# A nanobody against an Arthrobacter HtaA domain

One arginine stands out at this site on the HtaA domain-containing protein from Arthrobacter. It meets the starting nanobody in three ways: through a salt bridge, through hydrogen bonds to the binder's backbone, and as a surface for a hydrophobic side chain.

The target sequence, possibly a single domain of the protein: MTATETLTRRNTGLVWGLKDSFLAYVAGCPDGTVELSPGTGQLPDGSFYFSPDPGAPPAALQFRGGVRLRAHGGMLDVCLADPRVDEVSGQPVLTAETWKDGVWQRISFADLSWLPAVAGTDDDGGDGTVRTLLAETRLHPEATALFDDTYPAGEVLSPLLVRTPLEDSNS

The starting nanobody: EVQLVESGGGLVQPGGSLTLSCAASGFTVSGTEMAWYRQAPGKKRELVAFIYSGGSTAYMDSVKGRFTISRDNAKNSVYLQMNSLRAEDTAVYYCAALGEDFLDISWGQGTLVTVSS

Predicted complex (target, then binder):
Amino acid sequence: MTATETLTRRNTGLVWGLKDSFLAYVAGCPDGTVELSPGTGQLPDGSFYFSPDPGAPPAALQFRGGVRLRAHGGMLDVCLADPRVDEVSGQPVLTAETWKDGVWQRISFADLSWLPAVAGTDDDGGDGTVRTLLAETRLHPEATALFDDTYPAGEVLSPLLVRTPLEDSNS
Amino acid sequence: EVQLVESGGGLVQPGGSLTLSCAASGFTVSGTEMAWYRQAPGKKRELVAFIYSGGSTAYMDSVKGRFTISRDNAKNSVYLQMNSLRAEDTAVYYCAALGEDFLDISWGQGTLVTVSS
């Protein structure tokens, strides 16, 4: 019985916390705020959850939701919406919409390095209904200005986790 | 009810080794994505190692080659073998189970590892 399978539950999606010290800094500011759009959640460790994009194939690496972090009367204003994993020059890249100068524009936020899966005792044959991908992330040059150049390109950011349905398991 | 109980933490010298254990109840570790996280003083809880439902594993670069996550399905337990320990590995280590809701990760109470001369 997979009819109501957990696509309406938050067992698939993308989890990412940008940069731990940045989130802690905003949380410590007297006027610091974090706003979450529909389809977005926050884990106990402060990371953000983004739900699968309903307009995309179920196994696609396209997500919905948004996070906006502000402080210092708006001088710090970081917006990330509808994250997607794209390939840019052969490299996996997390792209997302940001609000800049009165328009939404999609920029590259982070370069991804997928963690290799190391074979173990595969006694269950991996027969779950989801696939999980883990990546280390580093700040992309296009996004440095969003942080007022506080962090250089290549700065280590929070690890990223993606969980997608196995398409054949939906039969 | 899901429960995770960590054990095996302690004081160890740099270069030493330690094995952490996580006993699970209320679900089976086989077929469940499990992880070890750690939280150093003044820092957020961070991922260390991951074991997928089918038994393959992944490691953050900071511990790759030094730590090994494993499981024993018969004992319904997950382990973290930590070798070549460094002062920066000092943290409370948490076992975690990723269930059907990403926003509802199951955590143990944690076990303290101190790496000091």
């Amino acid at each position: 019985m997979t009819a109501t399978e957990t696509l309406t539950r938050r067992n698939t999606g993308l989890v990412w916390g940008l940069k731990d010290s940045f989130l802690a800094y905003v949380a410590g500011c007297p006027d610091g705020t974090v706003e979450l759009s529909p389809g977005t959640g926050q884990l106990p460790d402060g990371s953000f959850y983004f739900s699968p994009d309903p307009g995309a194939p179920p196994a696609a690496l396209q997500f919905r939701g948004g996070v906006r972090l502000r402080a210092h009367g708006g001088m710090l204003d970081v917006c990330l919406a509808d994250p997607r994993v794209d390939e840019v020059s052969g490299q996996p890249v997390l792209t997302a919409e940001t609000w800049k100068d009165g328009v939404w524009q999609r920029i590259s936020f982070a370069d991804l390095s997928w963690l290799p899966a190391v074979a173990g005792t595969d006694d269950d044959g991996g027969d779950g209904t989801v696939r999980t991908l883990l990546a280390e992330t580093r700040l992309h040059p296009e996004a440095t200005a969003l942080f007022d150049d506080t962090y250089p390109a290549g700065e280590v950011l929070s690890p990223l986790l993606v969980r997608t349905p196995l398409e054949d398991s939906n039969s | 009810e899901v429960q995770l109980v960590e054990s095996g933490g302690g004081l160890v010298q740099p270069g030493g080794s330690l094995t952490l254990s996580c006993a699970a109840s209320g679900f089976t570790v086989s077929g469940t994505e499990m992880a070890w996280y750690r939280q150093a003083p003044g820092k957020k809880r961070e991922l260390v190692a991951f074991i997928y439902s089918g038994g393959s594993t992944a490691y953050m670069d900071s511990v790759k080659g030094r730590f090994t996550i494993s499981r024993d399905n018969a004992k319904n337990s997950v382990y973290l073998q930590m070798n070549s320990l460094r002062a920066e590995d000092t943290a409370v280590y948490y076992c975690a189970a990723l269930g059907e809701d990403f926003l509802d990760i199951s955590w143990g109470q944690g076990t303290l590892v101190t790496v000091s001369s």

All structures and binding outcomes here are computational predictions, and none has been measured. Numbering runs sequentially along each chain and follows no antibody scheme.

That arginine is target Arg163, which engages Glu33 in the binder's first binding loop, CDR1, and several residues of CDR3. CDR3 also runs along the target loop bearing Arg9 and Arg10, while CDR2 reaches target Thr132, Leu134 and an acidic loop spanning Asp122 to Asp124. Each step makes one or two binder replacements in the best design so far and is compared with that design.

## CDR3 beside target Leu43

Step 1 makes L103Y, and predicted affinity is lower. Binder Leu103 rests against target Arg10, Gly41, Leu43 and Tyr49, whereas tyrosine keeps only Leu43. Binder Leu98 also loses its backbone hydrogen bond to target Arg163, and binder Glu100 its salt bridge to target Arg9. The ring may be too bulky here, displacing the surrounding loop. Leucine stays.

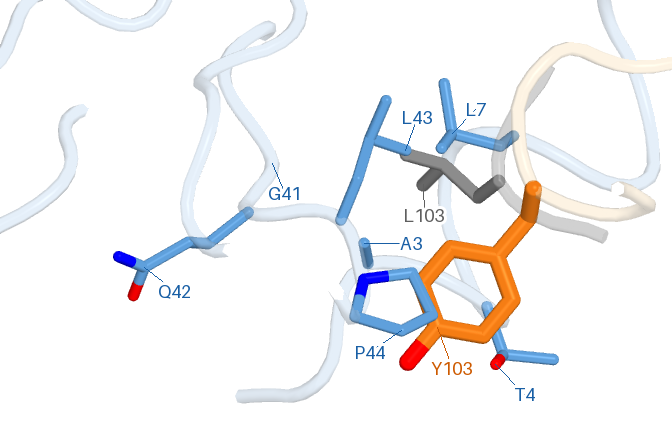
L103Y near target Gly41, Gln42 and Leu43, with the old side chain gray, the new one orange and target residues blue. Only one of the repeated predictions is pictured each time, with dashes for its possible hydrogen bonds; the text counts only contacts that most of the models share.

## CDR1, CDR2 and the acidic loop

Step 2 pairs G55Q with T57L, and the modelled interface deteriorates sharply. Binder Gly55 only grazes target Gly120, while binder Thr57 shares a backbone hydrogen bond with target Val118. The variant cannot be placed reliably and is dropped. Two larger side chains may obstruct the close approach that backbone pairing requires.

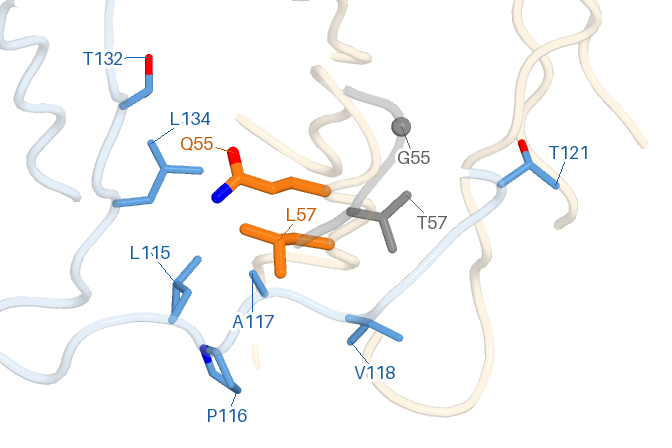
G55Q and T57L laid onto the earlier pose, with target Ala117, Val118 and Thr121.

In step 3, S30K and A58Q are strongly disfavored by the calculation. Beforehand, binder Ser30 hydrogen-bonds to target Asp124, and binder Ala58 lightly brushes target Leu115, Pro116 and Leu134. Glutamine may suit that nonpolar patch poorly, but without a dependable model of the new complex the cause stays open. Neither replacement is kept.

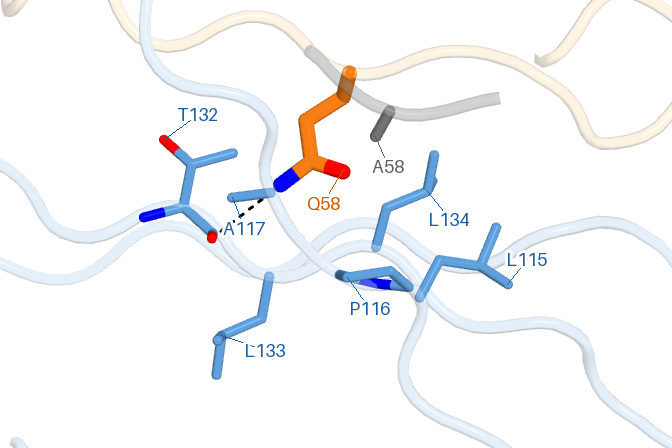
A58Q beside target Leu115, Pro116 and Leu134.

Step 4, G31L, is predicted to weaken binding. Neither glycine nor leucine touches the target consistently, yet neighboring binder Ser30 loses its hydrogen bond to target Asp124. Glycine permits backbone shapes that other residues resist, so the effect may travel through the conformation of CDR1. Glycine remains.

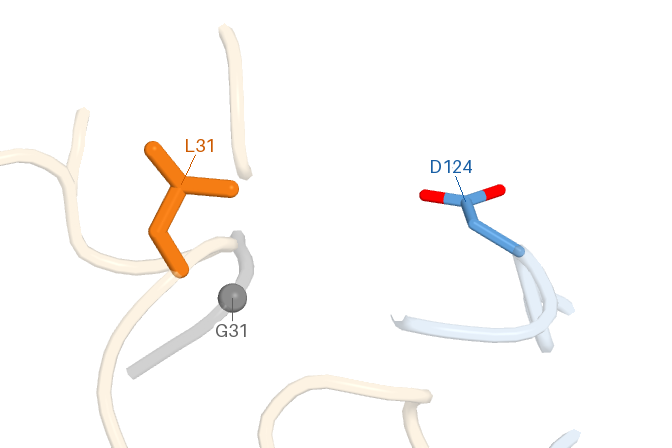
G31L with target Asp124.

With S30E and Y52F in step 5, predicted affinity is much lower. Binder Glu30 gives up serine's hydrogen bond to target Asp124 and finds no steady partner, perhaps because the acidic loop repels it. Binder Phe52 keeps tyrosine's contact with target Thr132 and adds Leu134, while binder Phe50 reaches target Leu161. Extra packing does not guarantee a better prediction, and the pair is discarded.

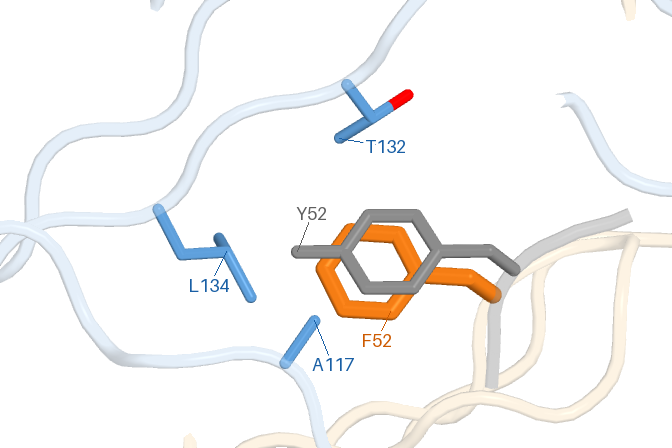
Y52F beside target Ala117, Thr132 and Leu134.

Step 6 combines G54S and S56T, which are predicted to weaken binding greatly. Binder Gly54 skims target Asp123 and Gly126, and binder Ser56 skims the target stretch from Ala117 to Gly120. No trustworthy arrangement emerges for the variant. Losing a glycine and adding a branched side chain could strain this turn. The starting design still stands.

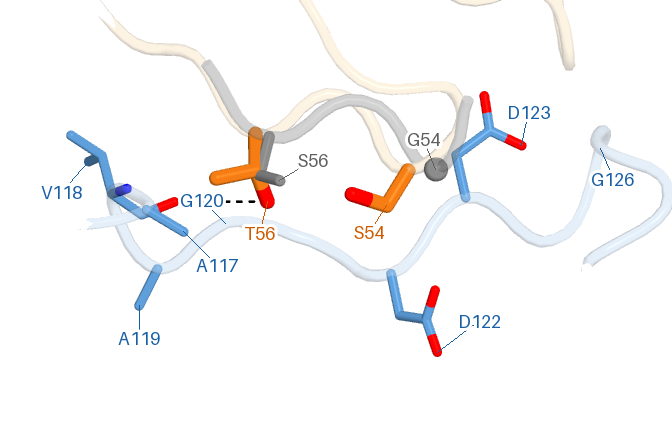
G54S and S56T alongside target Ala117 to Gly120, Asp123 and Gly126.

## Around target Arg163

Step 7 introduces S56V and F102Q, and the calculation heavily disfavors them. Binder Ser56 is peripheral, but binder Phe102 nestles among target Thr12, Gly13, Val15, Tyr49, Leu161 and Arg163, with its backbone bonded to that of target Arg10. The variant has no convincing docked position and is set aside. Putting a polar amide in place of that well-packed ring is a plausible cause, although the valine may contribute.

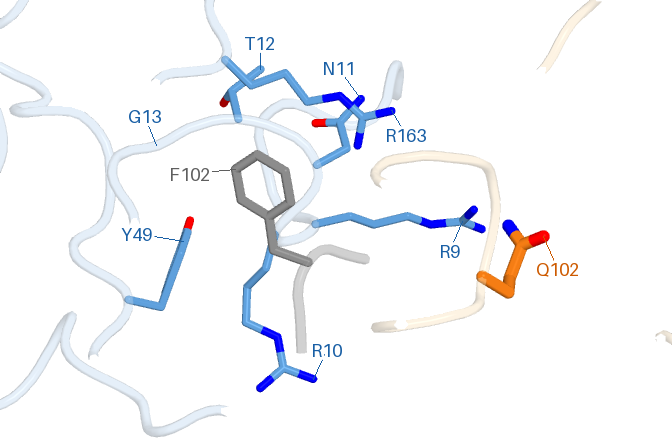
F102Q laid onto the earlier pose, among target Arg10, Thr12, Tyr49 and Arg163.

Step 8 introduces E33D and G99L, and the modelled interface improves. Binder Asp33 preserves glutamate's hydrogen bond to target Thr132 and salt bridge to Arg163. Binder Leu99 likewise preserves glycine's backbone hydrogen bond to that arginine.

The differences appear elsewhere: binder Phe50 gains target Leu161, binder Leu103 gains target Gln42, and binder Phe102 trades target Gly13 for Asn11. A shorter acid and a less flexible backbone may hold the same bonds more steadily, but their contributions cannot be separated. Both replacements carry forward.

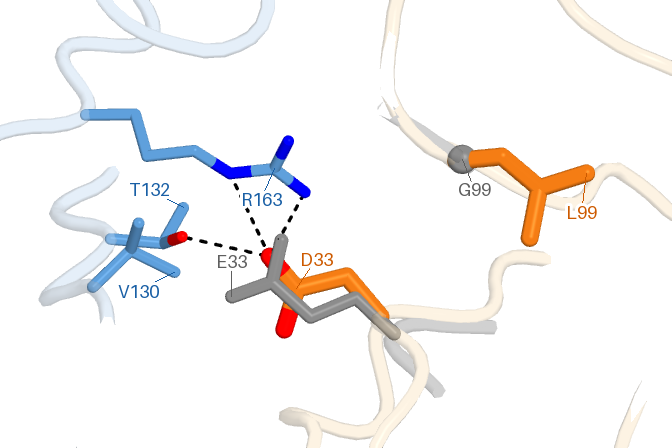
E33D and G99L with target Val130, Thr132 and Arg163.

## The CDR2 turn

For G54S with G55R, step 9, predicted affinity is far lower. Binder Ser54 and Arg55 make only glancing contact with the target's acidic loop, as the glycines did, and the new arginine forms no salt bridge. Meanwhile binder Ser30 loses its bond to target Asp124, and binder Arg71 loses the salt bridge it currently makes with target Asp122. Side chains on this turn may disturb neighboring interactions even when their charge looks complementary. Both glycines stay.

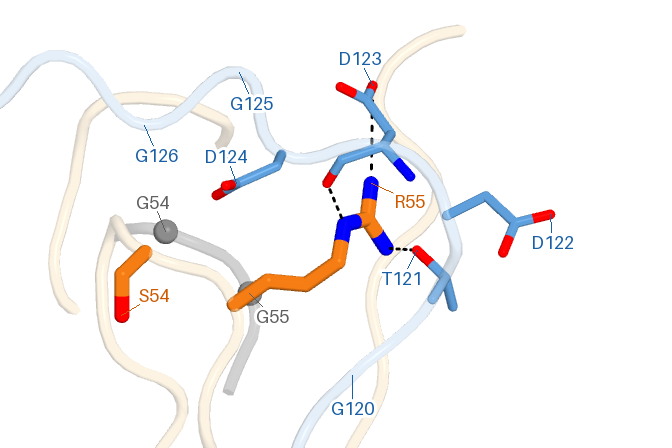
G54S and G55R beside the target loop from Gly120 to Gly126.

## CDR3 along target Arg9 and Arg10

Step 10 makes Y59F and D101S, and the modelled interface deteriorates markedly. Either ring at binder position 59 scarcely meets target Leu115. Binder Ser101 still lies against target Arg10 but lacks aspartate's salt bridge, and binder Leu98 and Leu99 lose their backbone hydrogen bonds to target Arg163. The charge pair may help position CDR3, though this step does not isolate it. The variant is dropped.

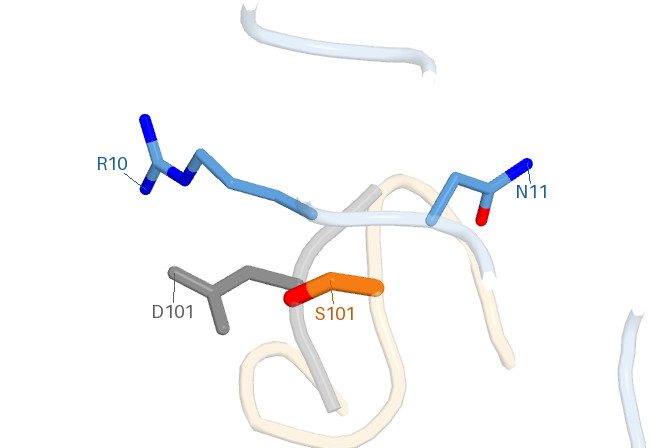
D101S with target Arg10 and Asn11.

In step 11, E100D and F102I are predicted to strengthen binding. In the best design so far, binder Glu100 has its backbone bond to target Asn11 but no longer pairs with target Arg9. Aspartate keeps the former and restores the salt bridge. Binder Ile102 retains the backbone bond to target Arg10 and packing with Val15, Tyr49 and Arg163, gaining target Gly13 while releasing Asn11, Thr12 and Leu161.

Farther away, binder Lys44 regains a salt bridge to target Asp20, binder Ser30 loses its bond to target Asp124, and binder Phe50 leaves target Leu161. An aromatic ring is apparently unnecessary at binder position 102, although credit belongs to the pair. Both are kept.

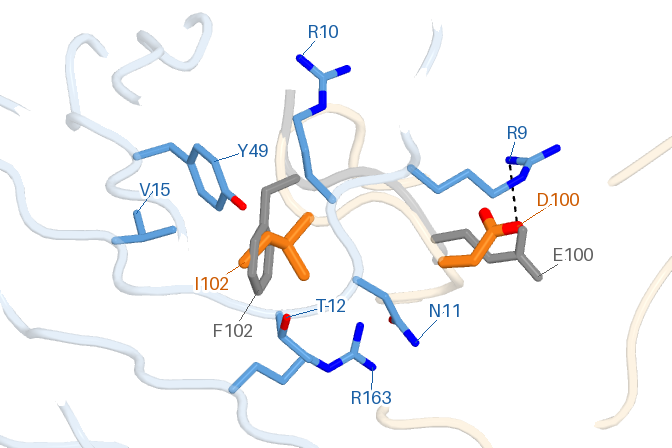
E100D and F102I among target Arg9, Arg10, Val15, Tyr49 and Arg163.

Step 12 tries D101Y with L103D, giving much lower predicted affinity. Binder Tyr101 touches target Arg10 without the former salt bridge. Binder Asp103 hardly reaches target Leu43, where leucine packed against target Arg10, Leu43 and Tyr49. Moving the negative charge along the loop seems to sacrifice both an ion pair and a hydrophobic contact, and neither replacement survives.

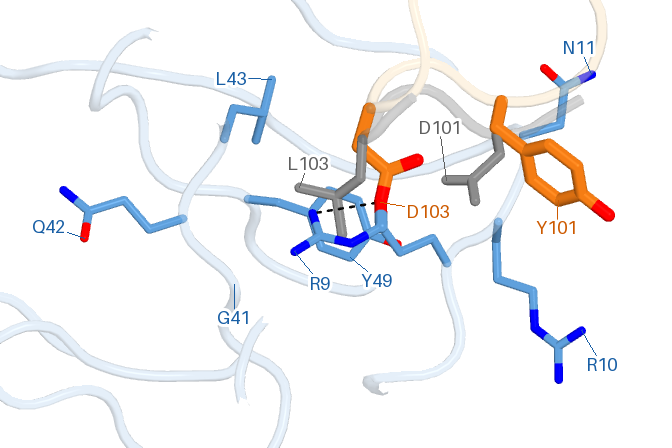
D101Y and L103D near target Arg10, Leu43 and Tyr49.

Step 13, L103V, is favored by the calculation. Valine meets the same target residues as leucine, namely Arg10, Leu43 and Tyr49, so the contacts alone do not explain the gain. Taken with the tyrosine and aspartate variants, it suggests a preference for a compact nonpolar side chain. Valine joins the best design so far.

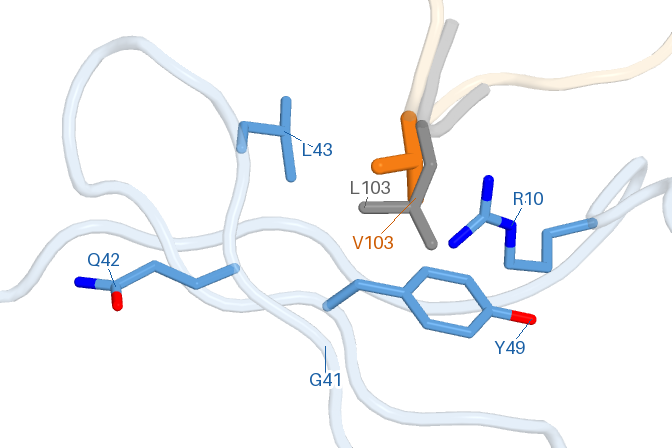
L103V beside target Arg10, Leu43 and Tyr49.

Step 14 brings D33N and D100L, predicted to weaken binding severely. Binder Asp33 pairs with target Arg163 and binder Asp100 with target Arg9, and neither neutral substitute can form a salt bridge. The calculation cannot settle on a bound arrangement. Lost charge complementarity is a likely explanation, with each position's share unknown. Both aspartates remain.

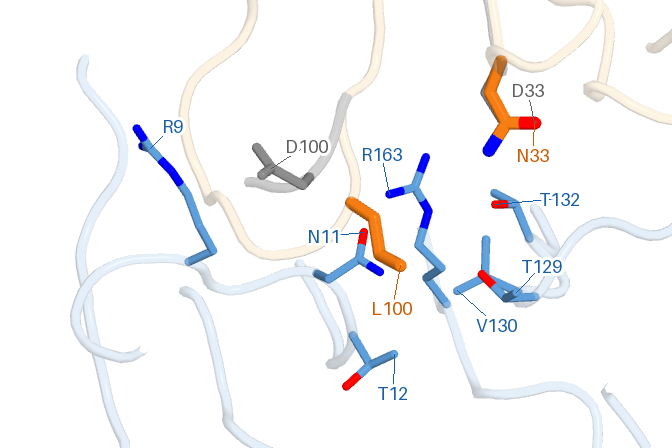
D33N and D100L laid onto the earlier pose, with target Arg9, Asn11, Thr132 and Arg163.

## CDR2 beside target Asp122

Step 15 makes G55Q alone, and the modelled interface deteriorates. Glycine lightly touches target Gly120 and Asp122; glutamine adds only faint contact with target Val118 and Asp124. Binder Tyr52 loses its current packing against target Leu134, and binder Arg71 loses its salt bridge to target Asp122, as in step 9. Added bulk may shift the acidic loop, and glycine is retained. The larger penalty in step 2 suggests that T57L also mattered there, although the background differed.

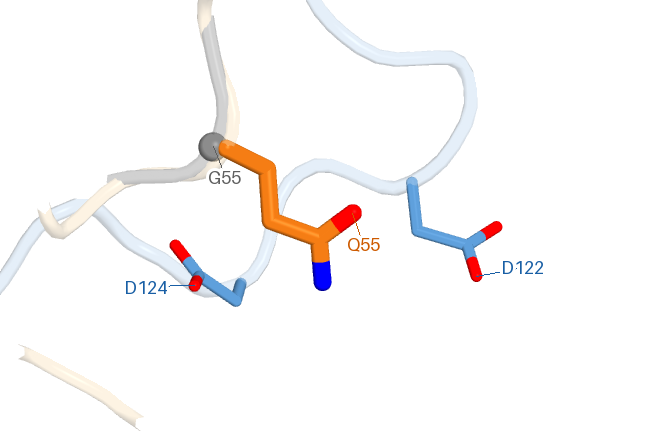
G55Q with target Asp122 and Asp124.

## The whole interface

The overall best design comes from step 13 and carries E33D, G99L, E100D, F102I and L103V. Its predicted affinity is far higher than that of the starting nanobody, and its interface is modelled with confidence.

Its sequence: EVQLVESGGGLVQPGGSLTLSCAASGFTVSGTDMAWYRQAPGKKRELVAFIYSGGSTAYMDSVKGRFTISRDNAKNSVYLQMNSLRAEDTAVYYCAALLDDIVDISWGQGTLVTVSS

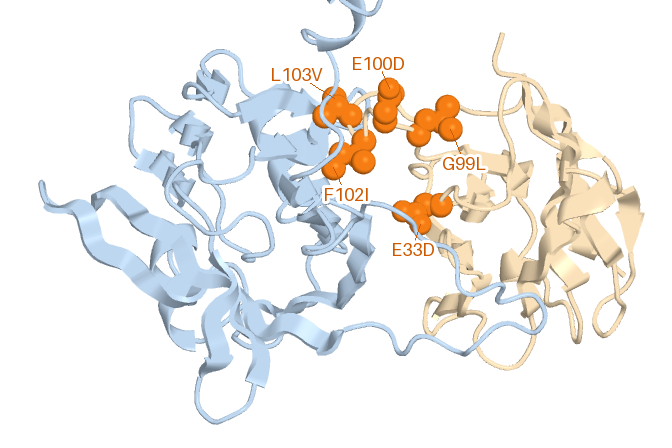
The final complex, with the target pale blue, the binder pale orange and side chains that differ from the start as orange spheres.

The predictions favor a binder that answers the target's arginines with short acids: aspartates at binder positions 33, 100 and 101, facing target Arg163, Arg9 and Arg10 respectively. They also favor branched nonpolar side chains in CDR3, with binder Ile102 against target Val15 and Tyr49, and binder Val103 against target Leu43 and Tyr49. Binder Leu98 and Leu99 hold target Arg163 through their backbones.

Around this core, the favored design keeps binder Leu47, Phe50 and Tyr52 on target Leu134, and binder Thr57 paired with the backbone of target Val118. In the binder's framework, Lys44 and Arg71 supply positive charges for target Asp20 and Asp122.

The calculation disfavors tyrosine at binder position 103 and the larger residues tried in place of binder Gly31 and Gly55, however little those glycines touch the target. On the less certain evidence of paired replacements, it also disfavors replacing binder Gly54, charging binder position 30, neutralizing the acids that face the arginines, or putting polar side chains at binder positions 102 and 103.